# Shaping an antibody interface against a DUF3892 family protein

The target is a small protein of the DUF3892 family, and the binder is an antibody Fv with a heavy chain (HC) and a light chain (LC).

Target sequence: MSKWPDYVITAVRYDGDTIERVRVYEGDGEQLTDRQTRSRTAVMLSLFVQRDYCTAYQDGNGEWRKGADVETVDVDGTTYIRTDGNDIASDDLGELPDF

Starting design: VH: EVQLVQSGAEVKKPGESLKISCKGSGYTSTNGVFGWVRQMPGKGLEWMGLIILNAGVTEYSPSFQGQVTISADKSITTAYLQWSSLKASDTAMYYCARSDNRRYYKYDSWGQGTLVTVSS VL: DIVMTQTPLSSPVTLGQPASISCRSSQSIARVKGDSDLSWLQQRPGQPPRLLIYEVSKRDSGVPDRFSGSGAGTDFTLKISRVEAEDVGVYYCMQSTYETSTFGGGTKVEIK

The two are predicted to dock like this:
Amino acid sequence: MSKWPDYVITAVRYDGDTIERVRVYEGDGEQLTDRQTRSRTAVMLSLFVQRDYCTAYQDGNGEWRKGADVETVDVDGTTYIRTDGNDIASDDLGELPDF
Amino acid sequence: EVQLVQSGAEVKKPGESLKISCKGSGYTSTNGVFGWVRQMPGKGLEWMGLIILNAGVTEYSPSFQGQVTISADKSITTAYLQWSSLKASDTAMYYCARSDNRRYYKYDSWGQGTLVTVSS
Amino acid sequence: DIVMTQTPLSSPVTLGQPASISCRSSQSIARVKGDSDLSWLQQRPGQPPRLLIYEVSKRDSGVPDRFSGSGAGTDFTLKISRVEAEDVGVYYCMQSTYETSTFGGGTKVEIK
């Protein structure tokens, strides 16, 4: 089983209640190598074609640890990006640093 | 059987608006990606943009951003391509395509095309 | 912008002989895992495009096995092992790796 999904979000910038952009690593399932910045739309399109995302944080040794899986939720006909699966009309990737 | 049926040919003047349609049928899911492709007379294919039908999420080629509007009505499995003010250079065949493959943008269904002619 | 360059522009072929079409991208379209969202389309005269190959080498349903795709990174190839009269048309590669798509310029296959 792969350690990592296709994309790993390590930082987020919000514009109000929705994501403006995210910092991600793309990996081969074992190593996180290619750091990118992706828009909210890019994340949603990626999730639609079953590219998996999770969040990650650095532990006290600087090693990446998996946070939560990223999913979409629909609230009154609008799609939001969340890690908790709650039907709340906002994006929420949990506790991630700004960038 | 899976089908994409586009609206009929259009003859328009510069400055007029236009909305063409692409209706899907025979799919087991109403969710999917609809893409729009332009083919100018005697030229190759140009990808214009897409819409994820149920989510309403759009993405445009940089060349078409701000030039056209892509929209959908998921209740009738229909995608639209719209101009607010046509130019003679918009004369082309317009194809829609659909993918329901949730792993790749596999455009395995294609409409018959809509010929748009814009002339004085 | 990722530019897809196809060669040759025209490929006249004797019936029953092979054809080979090259598509080169201006930058790698391989994901970190090594896979690419690279498709091949066929457009017969007067007809809409038809998907032949997706994900570099996978044939779409109903596509004859004389069509095969290969390649990685920046270099991709469509081969027709034995060209038939019905294969006349224009062939396009298309990449969709970064949510937007770009087509190659097309390769016309014709019978000489």
């Amino acid at each position: 089983m792969s350690k990592w999904p296709d994309y790993v979000i390590t930082a987020v910038r919000y514009d109000g209640d929705t994501i403006e952009r995210v910092r991600v690593y793309e990996g081969d399932g074992e190593q996180l190598t290619d750091r990118q910045t992706r828009s909210r739309t890019a994340v949603m399109l990626s999730l639609f074609v079953q590219r998996d995302y999770c969040t990650a944080y650095q532990d006290g040794n600087g090693e990446w640890r998996k946070g939560a899986d990223v999913e979409t939720v629909d609230v009154d006909g609008t799609t939001y990006i969340r890690t908790d699966g709650n039907d709340i009309a906002s994006d929420d990737l949990g506790e991630l640093p700004d960038f | 059987e899976v089908q994409l049926v586009q609206s009929g040919a259009e003859v328009k003047k510069p400055g007029e608006s236009l909305k063409i349609s692409c209706k899907g049928s025979g799919y087991t899911s109403t969710n999917g990606v609809f893409g729009w492709v332009r083919q100018m007379p005697g030229k190759g294919l140009e990808w214009m943009g897409l819409i994820i039908l149920n989510a309403g999420v759009t993405e445009y080629s940089p060349s078409f951003q701000g030039q056209v509007t892509i929209s959908a009505d998921k209740s009738i499995t229909t995608a639209y391509l719209q101009w607010s003010s046509l130019k003679a250079s918009d004369t082309a065949m317009y194809y829609c395509a659909r993918s329901d493959n949730r792993r790749y943008y596999k455009y395995d269904s294609w409409g018959q095309g809509t010929l748009v002619t814009v002339s004085s | 912008d990722i530019v897809m360059t196809q060669t040759p522009l025209s490929s006249p072929v004797t019936l029953g002989q092979p054809a080979s079409i090259s598509c080169r991208s201006s930058q790698s379209i391989a994901r970190v895992k090594g896979d690419s969202d690279l498709s091949w389309l066929q457009q017969r005269p007067g007809q809409p495009p038809r998907l032949l190959i997706y994900e570099v080498s996978k044939r779409d349903s109903g596509v004859p096995d004389r069509f095969s795709g290969s390649g990685a990174g920046t270099d991709f190839t469509l081969k027709i092992s034995r060209v038939e009269a019905e294969d006349v048309g224009v062939y396009y590669c298309m990449q969709s790796t970064y949510e937007t798509s770009t087509f190659g310029g097309g390769t016309k296959v014709e019978i000489k």

The site centres on a target helix that runs from polar Arg40 and Thr41 into a hydrophobic face of Met44, Leu45, Phe48 and Val49. Neighbouring strands and loops add Tyr7, Thr79 and the charged Asp6, Glu26, Arg38, Arg51 and Asp52.

Binder residues are marked HC or LC and numbered sequentially along each chain; unmarked residues belong to the target. Every structure and outcome here, however plausible, is computed rather than measured. Each trial is compared with the running best, initially the starting design.

## Trial 1: LC Val32 to Ser

Swapping LC Val32 to Ser is predicted to be damaging. In CDR-L1, the valine rests against Glu26, Gly27 and Asp28. Serine keeps the backbone hydrogen bond to Glu26 and adds hydrogen bonds to Glu26 and Thr33, but packs only against Asp28. The new polar contacts apparently do not repay the loss of the nonpolar side chain.

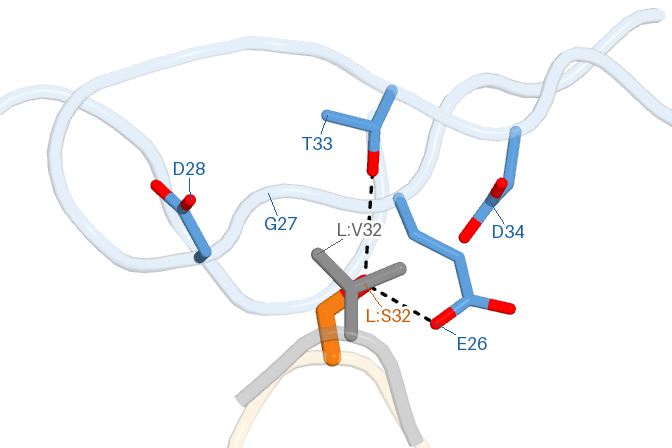
LC Val32 to Ser, with the old side chain gray, the new one orange, and target residues including Glu26, Asp28 and Thr33 blue. Here and below, any dashes link polar atoms that lie close in one sampled model; some don't hold up in repeat predictions, and the text doesn't count them.

## Trial 2: HC Val57 to Ser

HC Val57 to Ser is predicted to be advantageous and gives a new running best. This CDR-H2 valine lies against Thr41 and Met44; serine stays on Thr41 and hydrogen bonds to Arg40. Nearby, the HC Thr58 backbone gains a hydrogen bond to Thr41 and HC Glu59 bonds to Ser39, although HC Tyr105 leaves Val49. A small polar residue may let the loop settle onto the polar start of the helix.

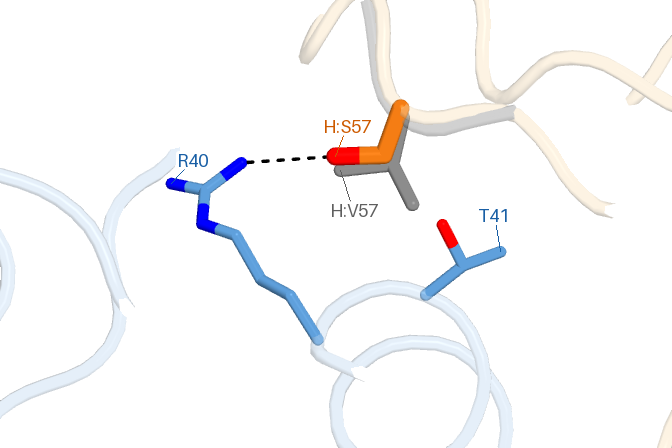
HC Val57 to Ser beside Arg40 and Thr41, with the old binder laid onto the new pose.

## Trial 3: HC Ser57 to Glu

Changing HC Ser57 to Glu is predicted to be damaging. Glutamate turns the hydrogen bond with Arg40 into a salt bridge and also bonds to Thr41, but HC Asn54 loses its backbone pairing with Thr79. Fitting the longer side chain probably disturbs the rest of the loop.

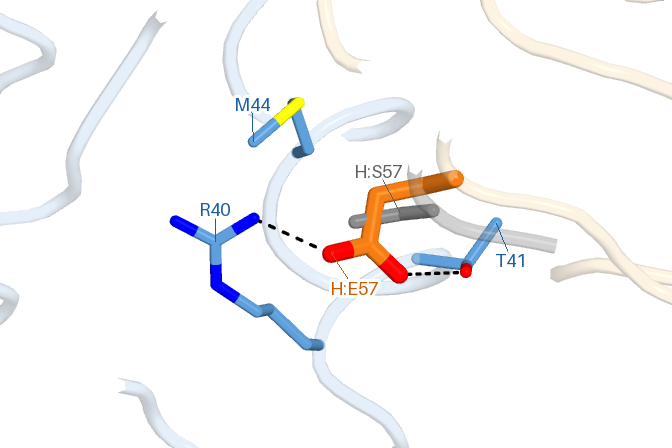
HC Ser57 to Glu among Arg40, Thr41 and Met44.

## Trial 4: HC Ser57 to Tyr

HC Ser57 to Tyr is predicted to be severely damaging. The antibody can no longer be placed reliably on the target, so there are no new contacts to interpret. A plausible inference is that the ring cannot fit where serine meets Arg40 and Thr41.

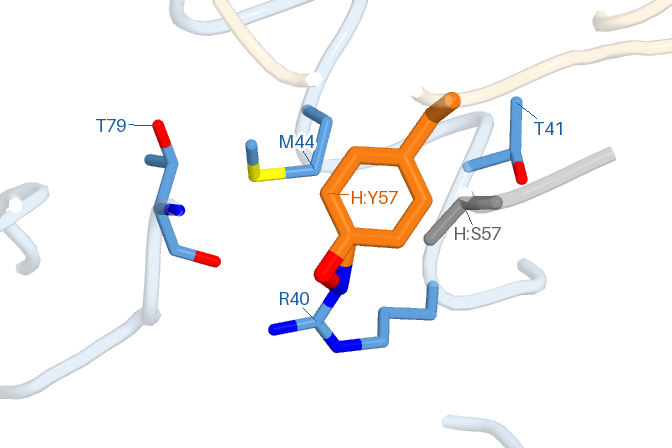
HC Ser57 to Tyr with Arg40, Thr41, Met44 and Thr79.

## Trial 5: HC Asn101 to Leu

In CDR-H3, HC Asn101 to Leu is predicted to be tolerated, with no gain, and the running best stands. Either side chain leans on Phe48, and making that contact more hydrophobic brings no evident benefit.

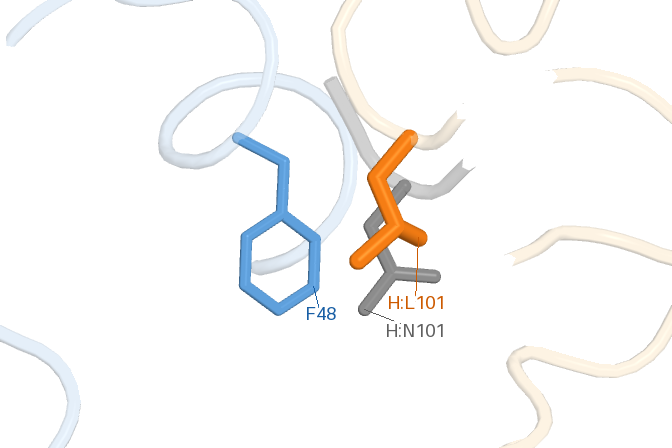
HC Asn101 to Leu next to Phe48.

## Trial 6: LC Glu99 to Asp

Shortening LC Glu99 to Asp is predicted to be damaging. From CDR-L3, glutamate forms a salt bridge with Arg38, hydrogen bonds to Ser46 and touches Ala42 and Leu45. Aspartate retains only Ala42 and pairs with Arg21 instead, while HC contacts around Leu45 and Phe48 rearrange. Since the charge is unchanged, reach seems to matter.

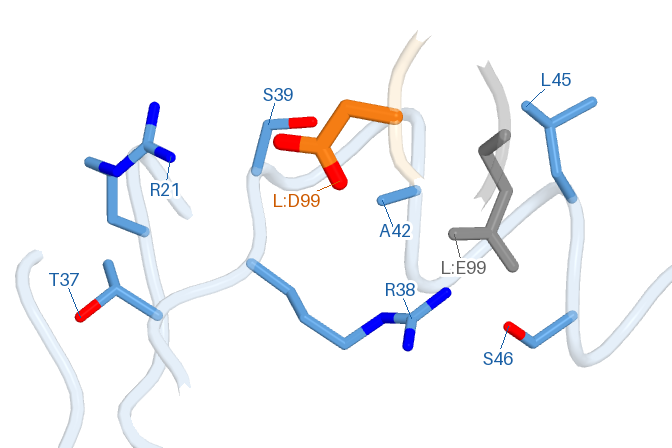
LC Glu99 to Asp with Arg21, Arg38, Ala42, Leu45 and Ser46.

## Trial 7: HC Ala55 to Trp and LC Val32 to Tyr

Together, HC Ala55 to Trp and LC Val32 to Tyr are predicted to be tolerated, and neither is carried forward. In CDR-H2, tryptophan extends alanine's contact with Met44 to Phe48, Thr72 and Thr79, but hydrogen bonds from HC Asn54 to Thr79 and HC Lys74 to Thr78 disappear. Tyrosine gives up valine's packing against Glu26 and Gly27. Gains and losses may cancel, though the separate effects are unknown.

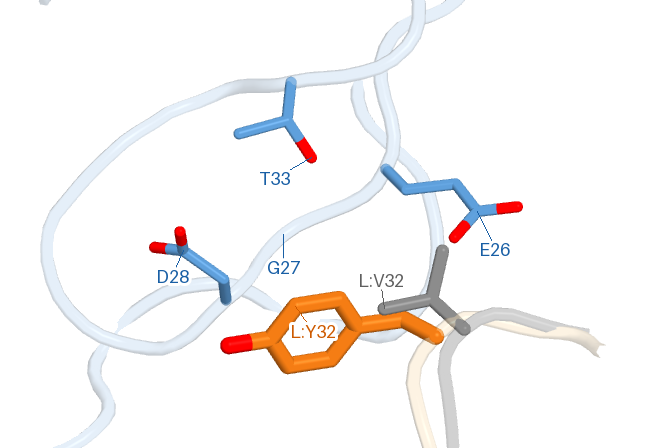
LC Val32 to Tyr near Glu26, Gly27, Asp28 and Thr33.

## Trial 8: LC Arg31 to Asp

LC Arg31 to Asp is predicted to be strongly advantageous and joins the running best. The CDR-L1 arginine lies against Glu26 and Arg51, placing its positive charge close to that of Arg51. Aspartate forms a salt bridge with Arg51, and turning repulsion into attraction is the likely source of the gain. The loop's other contacts shift too: LC Val32 moves from Gly27 and Asp28 to Asp6 and Tyr7, losing its backbone bond to Glu26.

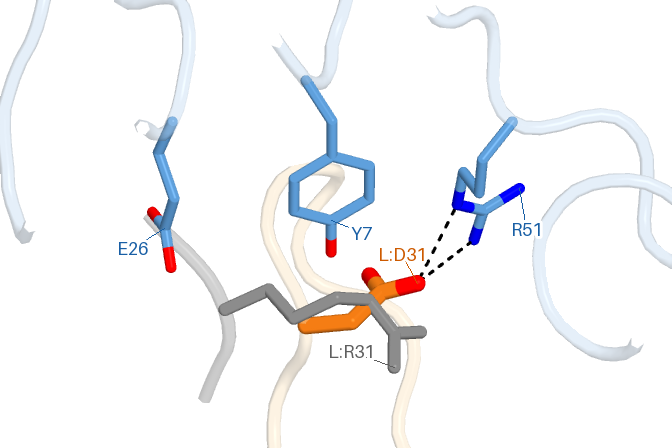
LC Arg31 to Asp beside Tyr7, Glu26 and Arg51.

## Trial 9: HC Tyr104 to Phe

The swap of HC Tyr104 to Phe is predicted to be severely damaging. At this CDR-H3 position both rings cover Leu45 and Val49, and the only contact lost is between LC Tyr98 and Ser46. The hydroxyl may help organize the binder's loops, but the contacts do not explain so large an effect.

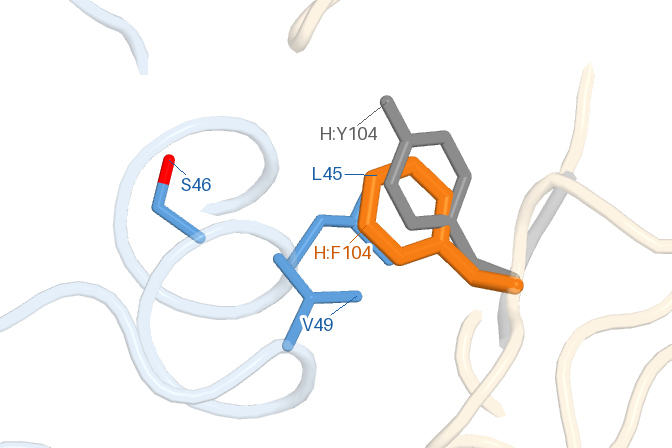
HC Tyr104 to Phe with Leu45, Ser46 and Val49.

## Trial 10: HC Tyr104 to Ile and LC Tyr98 to Phe

Combining HC Tyr104 to Ile with LC Tyr98 to Phe is predicted to be damaging. Isoleucine still meets Leu45 and Val49 and adds Phe48. In CDR-L3, however, tyrosine spans Tyr7, Arg38, Ala42 and Ser46, whereas phenylalanine finds no lasting hold on the target. Either swap could contribute to the decline.

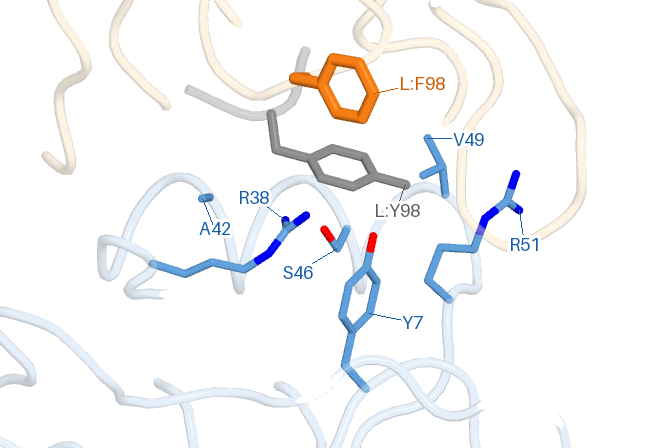
LC Tyr98 to Phe with Tyr7, Arg38, Ala42 and Ser46.

## Trial 11: LC Val32 to Leu

Enlarging LC Val32 to Leu is predicted to be damaging. Leucine keeps Asp6 and Tyr7 but loses Glu26, and the salt bridge from LC Asp35 to Arg51 breaks. Its different shape may nudge CDR-L1 out of position.

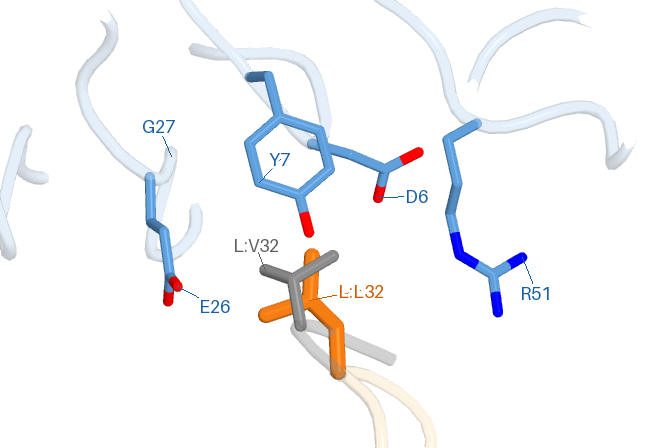
LC Val32 to Leu among Asp6, Tyr7, Glu26 and Arg51.

## Trial 12: HC Ala55 to Arg and HC Asn101 to Trp

The pairing of HC Ala55 to Arg and HC Asn101 to Trp is predicted to be severely damaging. The original residues touch Met44 and Phe48 respectively, while the variant yields no trustworthy bound arrangement. Repulsion from Arg40 or crowding at Phe48 is conceivable, but neither swap can be singled out.

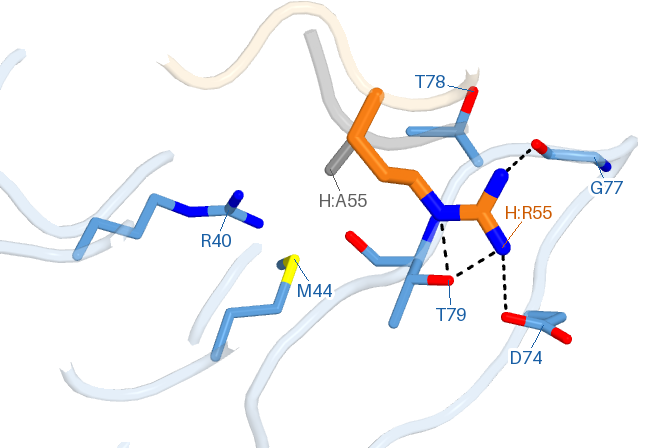
HC Ala55 to Arg with Arg40, Met44, Asp74 and Thr79.

## Trial 13: LC Asp31 to Ile

LC Asp31 to Ile is predicted to be highly damaging. Isoleucine merely grazes Arg51, the salt bridge is gone, and LC Val32 loses Asp6, Tyr7 and Glu26. This suggests that avoiding a positive charge is not enough: the acid itself helps anchor the loop.

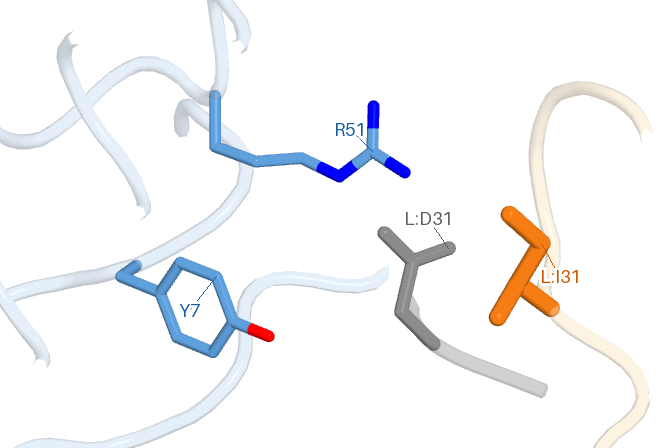
LC Asp31 to Ile near Tyr7 and Arg51.

## Trial 14: LC Lys33 to Arg and LC Asp37 to Phe

LC Lys33 to Arg and LC Asp37 to Phe, both in CDR-L1, are jointly predicted to be advantageous and enter the running best. Arginine keeps lysine's salt bridge to Asp6, adds another to Asp52 and hydrogen bonds to the Gln50 backbone, despite the nearby charge of Arg51. Phenylalanine only brushes Val49 and Arg51, where aspartate has no persistent contact.

Elsewhere, HC Tyr105 regains Val49, while HC Leu50 leaves Leu45 and LC Tyr98 leaves Tyr7 and Arg38. Arginine's broad guanidinium group suits such a cluster of acceptors, but the credit belongs to the pair.

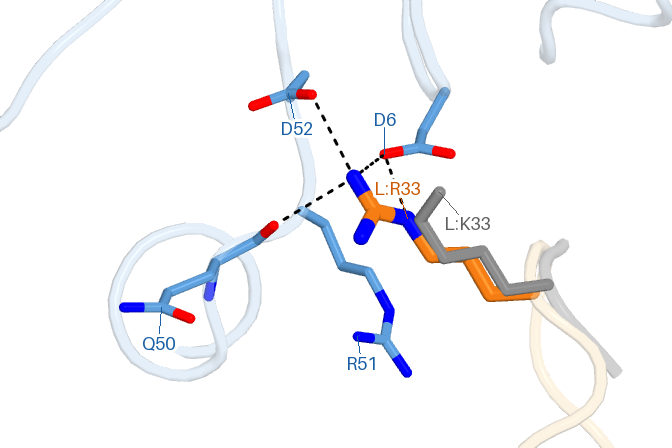
LC Lys33 to Arg among Asp6, Gln50, Arg51 and Asp52.

## Trial 15: HC Tyr105 to Leu and LC Glu99 to Tyr

Made together, HC Tyr105 to Leu and LC Glu99 to Tyr are predicted to be damaging. The new LC tyrosine reaches Leu45 and Ser46 as well as Ala42, by now glutamate's only partner. In CDR-H3, leucine trades packing against Val49 for glancing contact, and HC Tyr104 loses Leu45 and Val49. The added LC contacts may not compensate for a loosened CDR-H3.

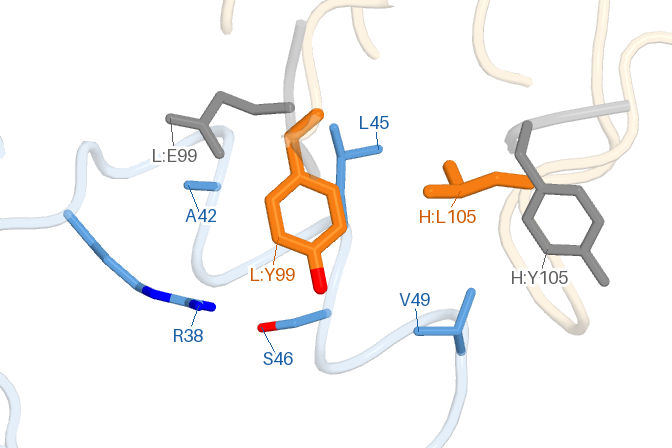
LC Glu99 to Tyr and HC Tyr105 to Leu with Arg38, Ala42, Leu45, Ser46 and Val49.

## Trial 16: HC Asn101 to Ala

Trimming HC Asn101 to Ala is predicted to be tolerated, leaving the running best unchanged. Alanine still touches Phe48, and framework residue HC Lys74 gains a hydrogen bond to the Gly77 backbone. As with leucine, the amide appears dispensable.

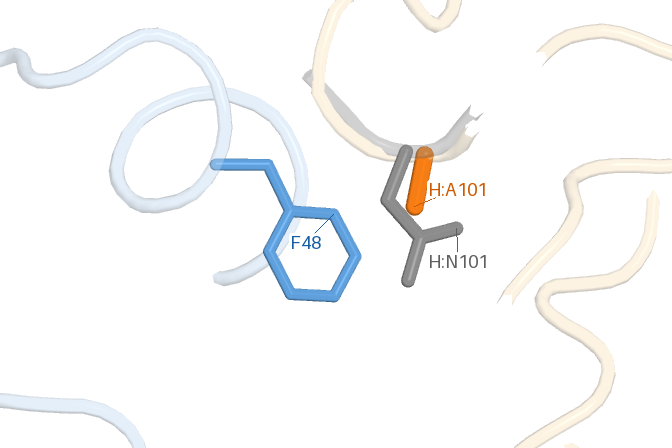
HC Asn101 to Ala next to Phe48.

## Trial 17: HC Glu59 to Asp

HC Glu59 to Asp is predicted to be tolerated, making little difference, and is not kept. Either acid hydrogen bonds to Ser39 and rests against Thr41, so this CDR-H2 position seems to accept both lengths.

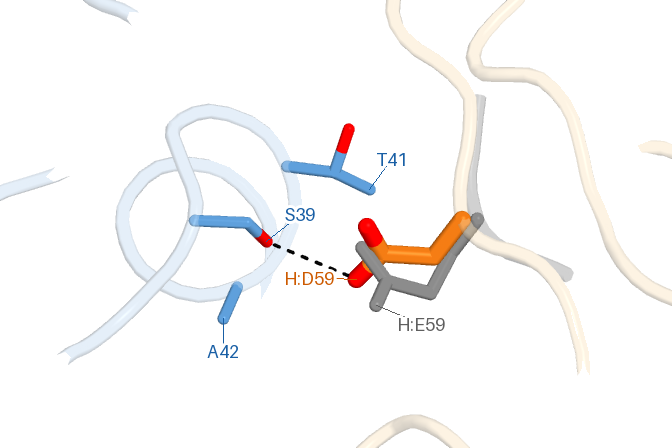
HC Glu59 to Asp beside Ser39, Thr41 and Ala42.

## The resulting design

The best design overall is that of trial 14, carrying HC Val57 to Ser, LC Arg31 to Asp, LC Lys33 to Arg and LC Asp37 to Phe. It is predicted to be far better than the start, and its interface is modelled with confidence.

Final design: VH: EVQLVQSGAEVKKPGESLKISCKGSGYTSTNGVFGWVRQMPGKGLEWMGLIILNAGSTEYSPSFQGQVTISADKSITTAYLQWSSLKASDTAMYYCARSDNRRYYKYDSWGQGTLVTVSS VL: DIVMTQTPLSSPVTLGQPASISCRSSQSIADVRGDSFLSWLQQRPGQPPRLLIYEVSKRDSGVPDRFSGSGAGTDFTLKISRVEAEDVGVYYCMQSTYETSTFGGGTKVEIK

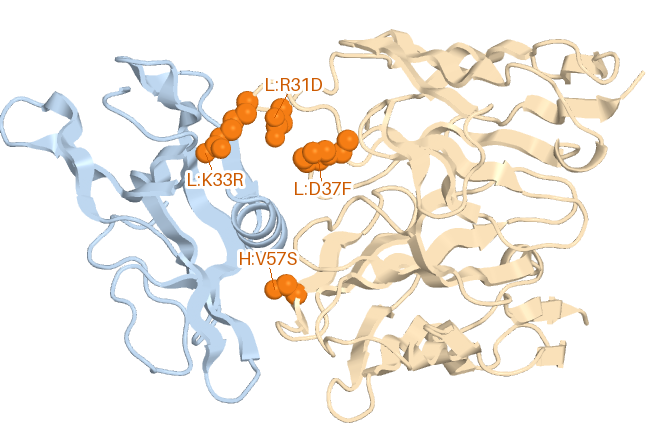
The whole final complex, with the target pale blue, the binder pale orange and side chains that differ from the start as orange spheres.

## What this target wants from a binder

Around Arg51, the predictions favor matched charges: above all an acid at LC 31, accompanied by LC Asp35. Arginine at LC 33, reaching Asp6 and Asp52, is favored in combination with phenylalanine at LC 37. Valine suits LC 32 better than serine or leucine.

At the start of the helix they favor a small polar residue at HC 57, with the backbone pairing of HC Asn54 and Thr79 intact. The hydrophobic face is covered by HC Ile52, HC Tyr104 and HC Tyr105, with the clearest preference being tyrosine at HC 104. There is more freedom at HC 101, which accepts asparagine, leucine or alanine, and at HC 59, which accepts either acid.

The predictions argue against a positive or hydrophobic residue at LC 31, a long or bulky one at HC 57, and the combination of HC Arg55 with HC Trp101. They also disfavor two swaps that look conservative, HC Tyr104 to Phe and LC Glu99 to Asp.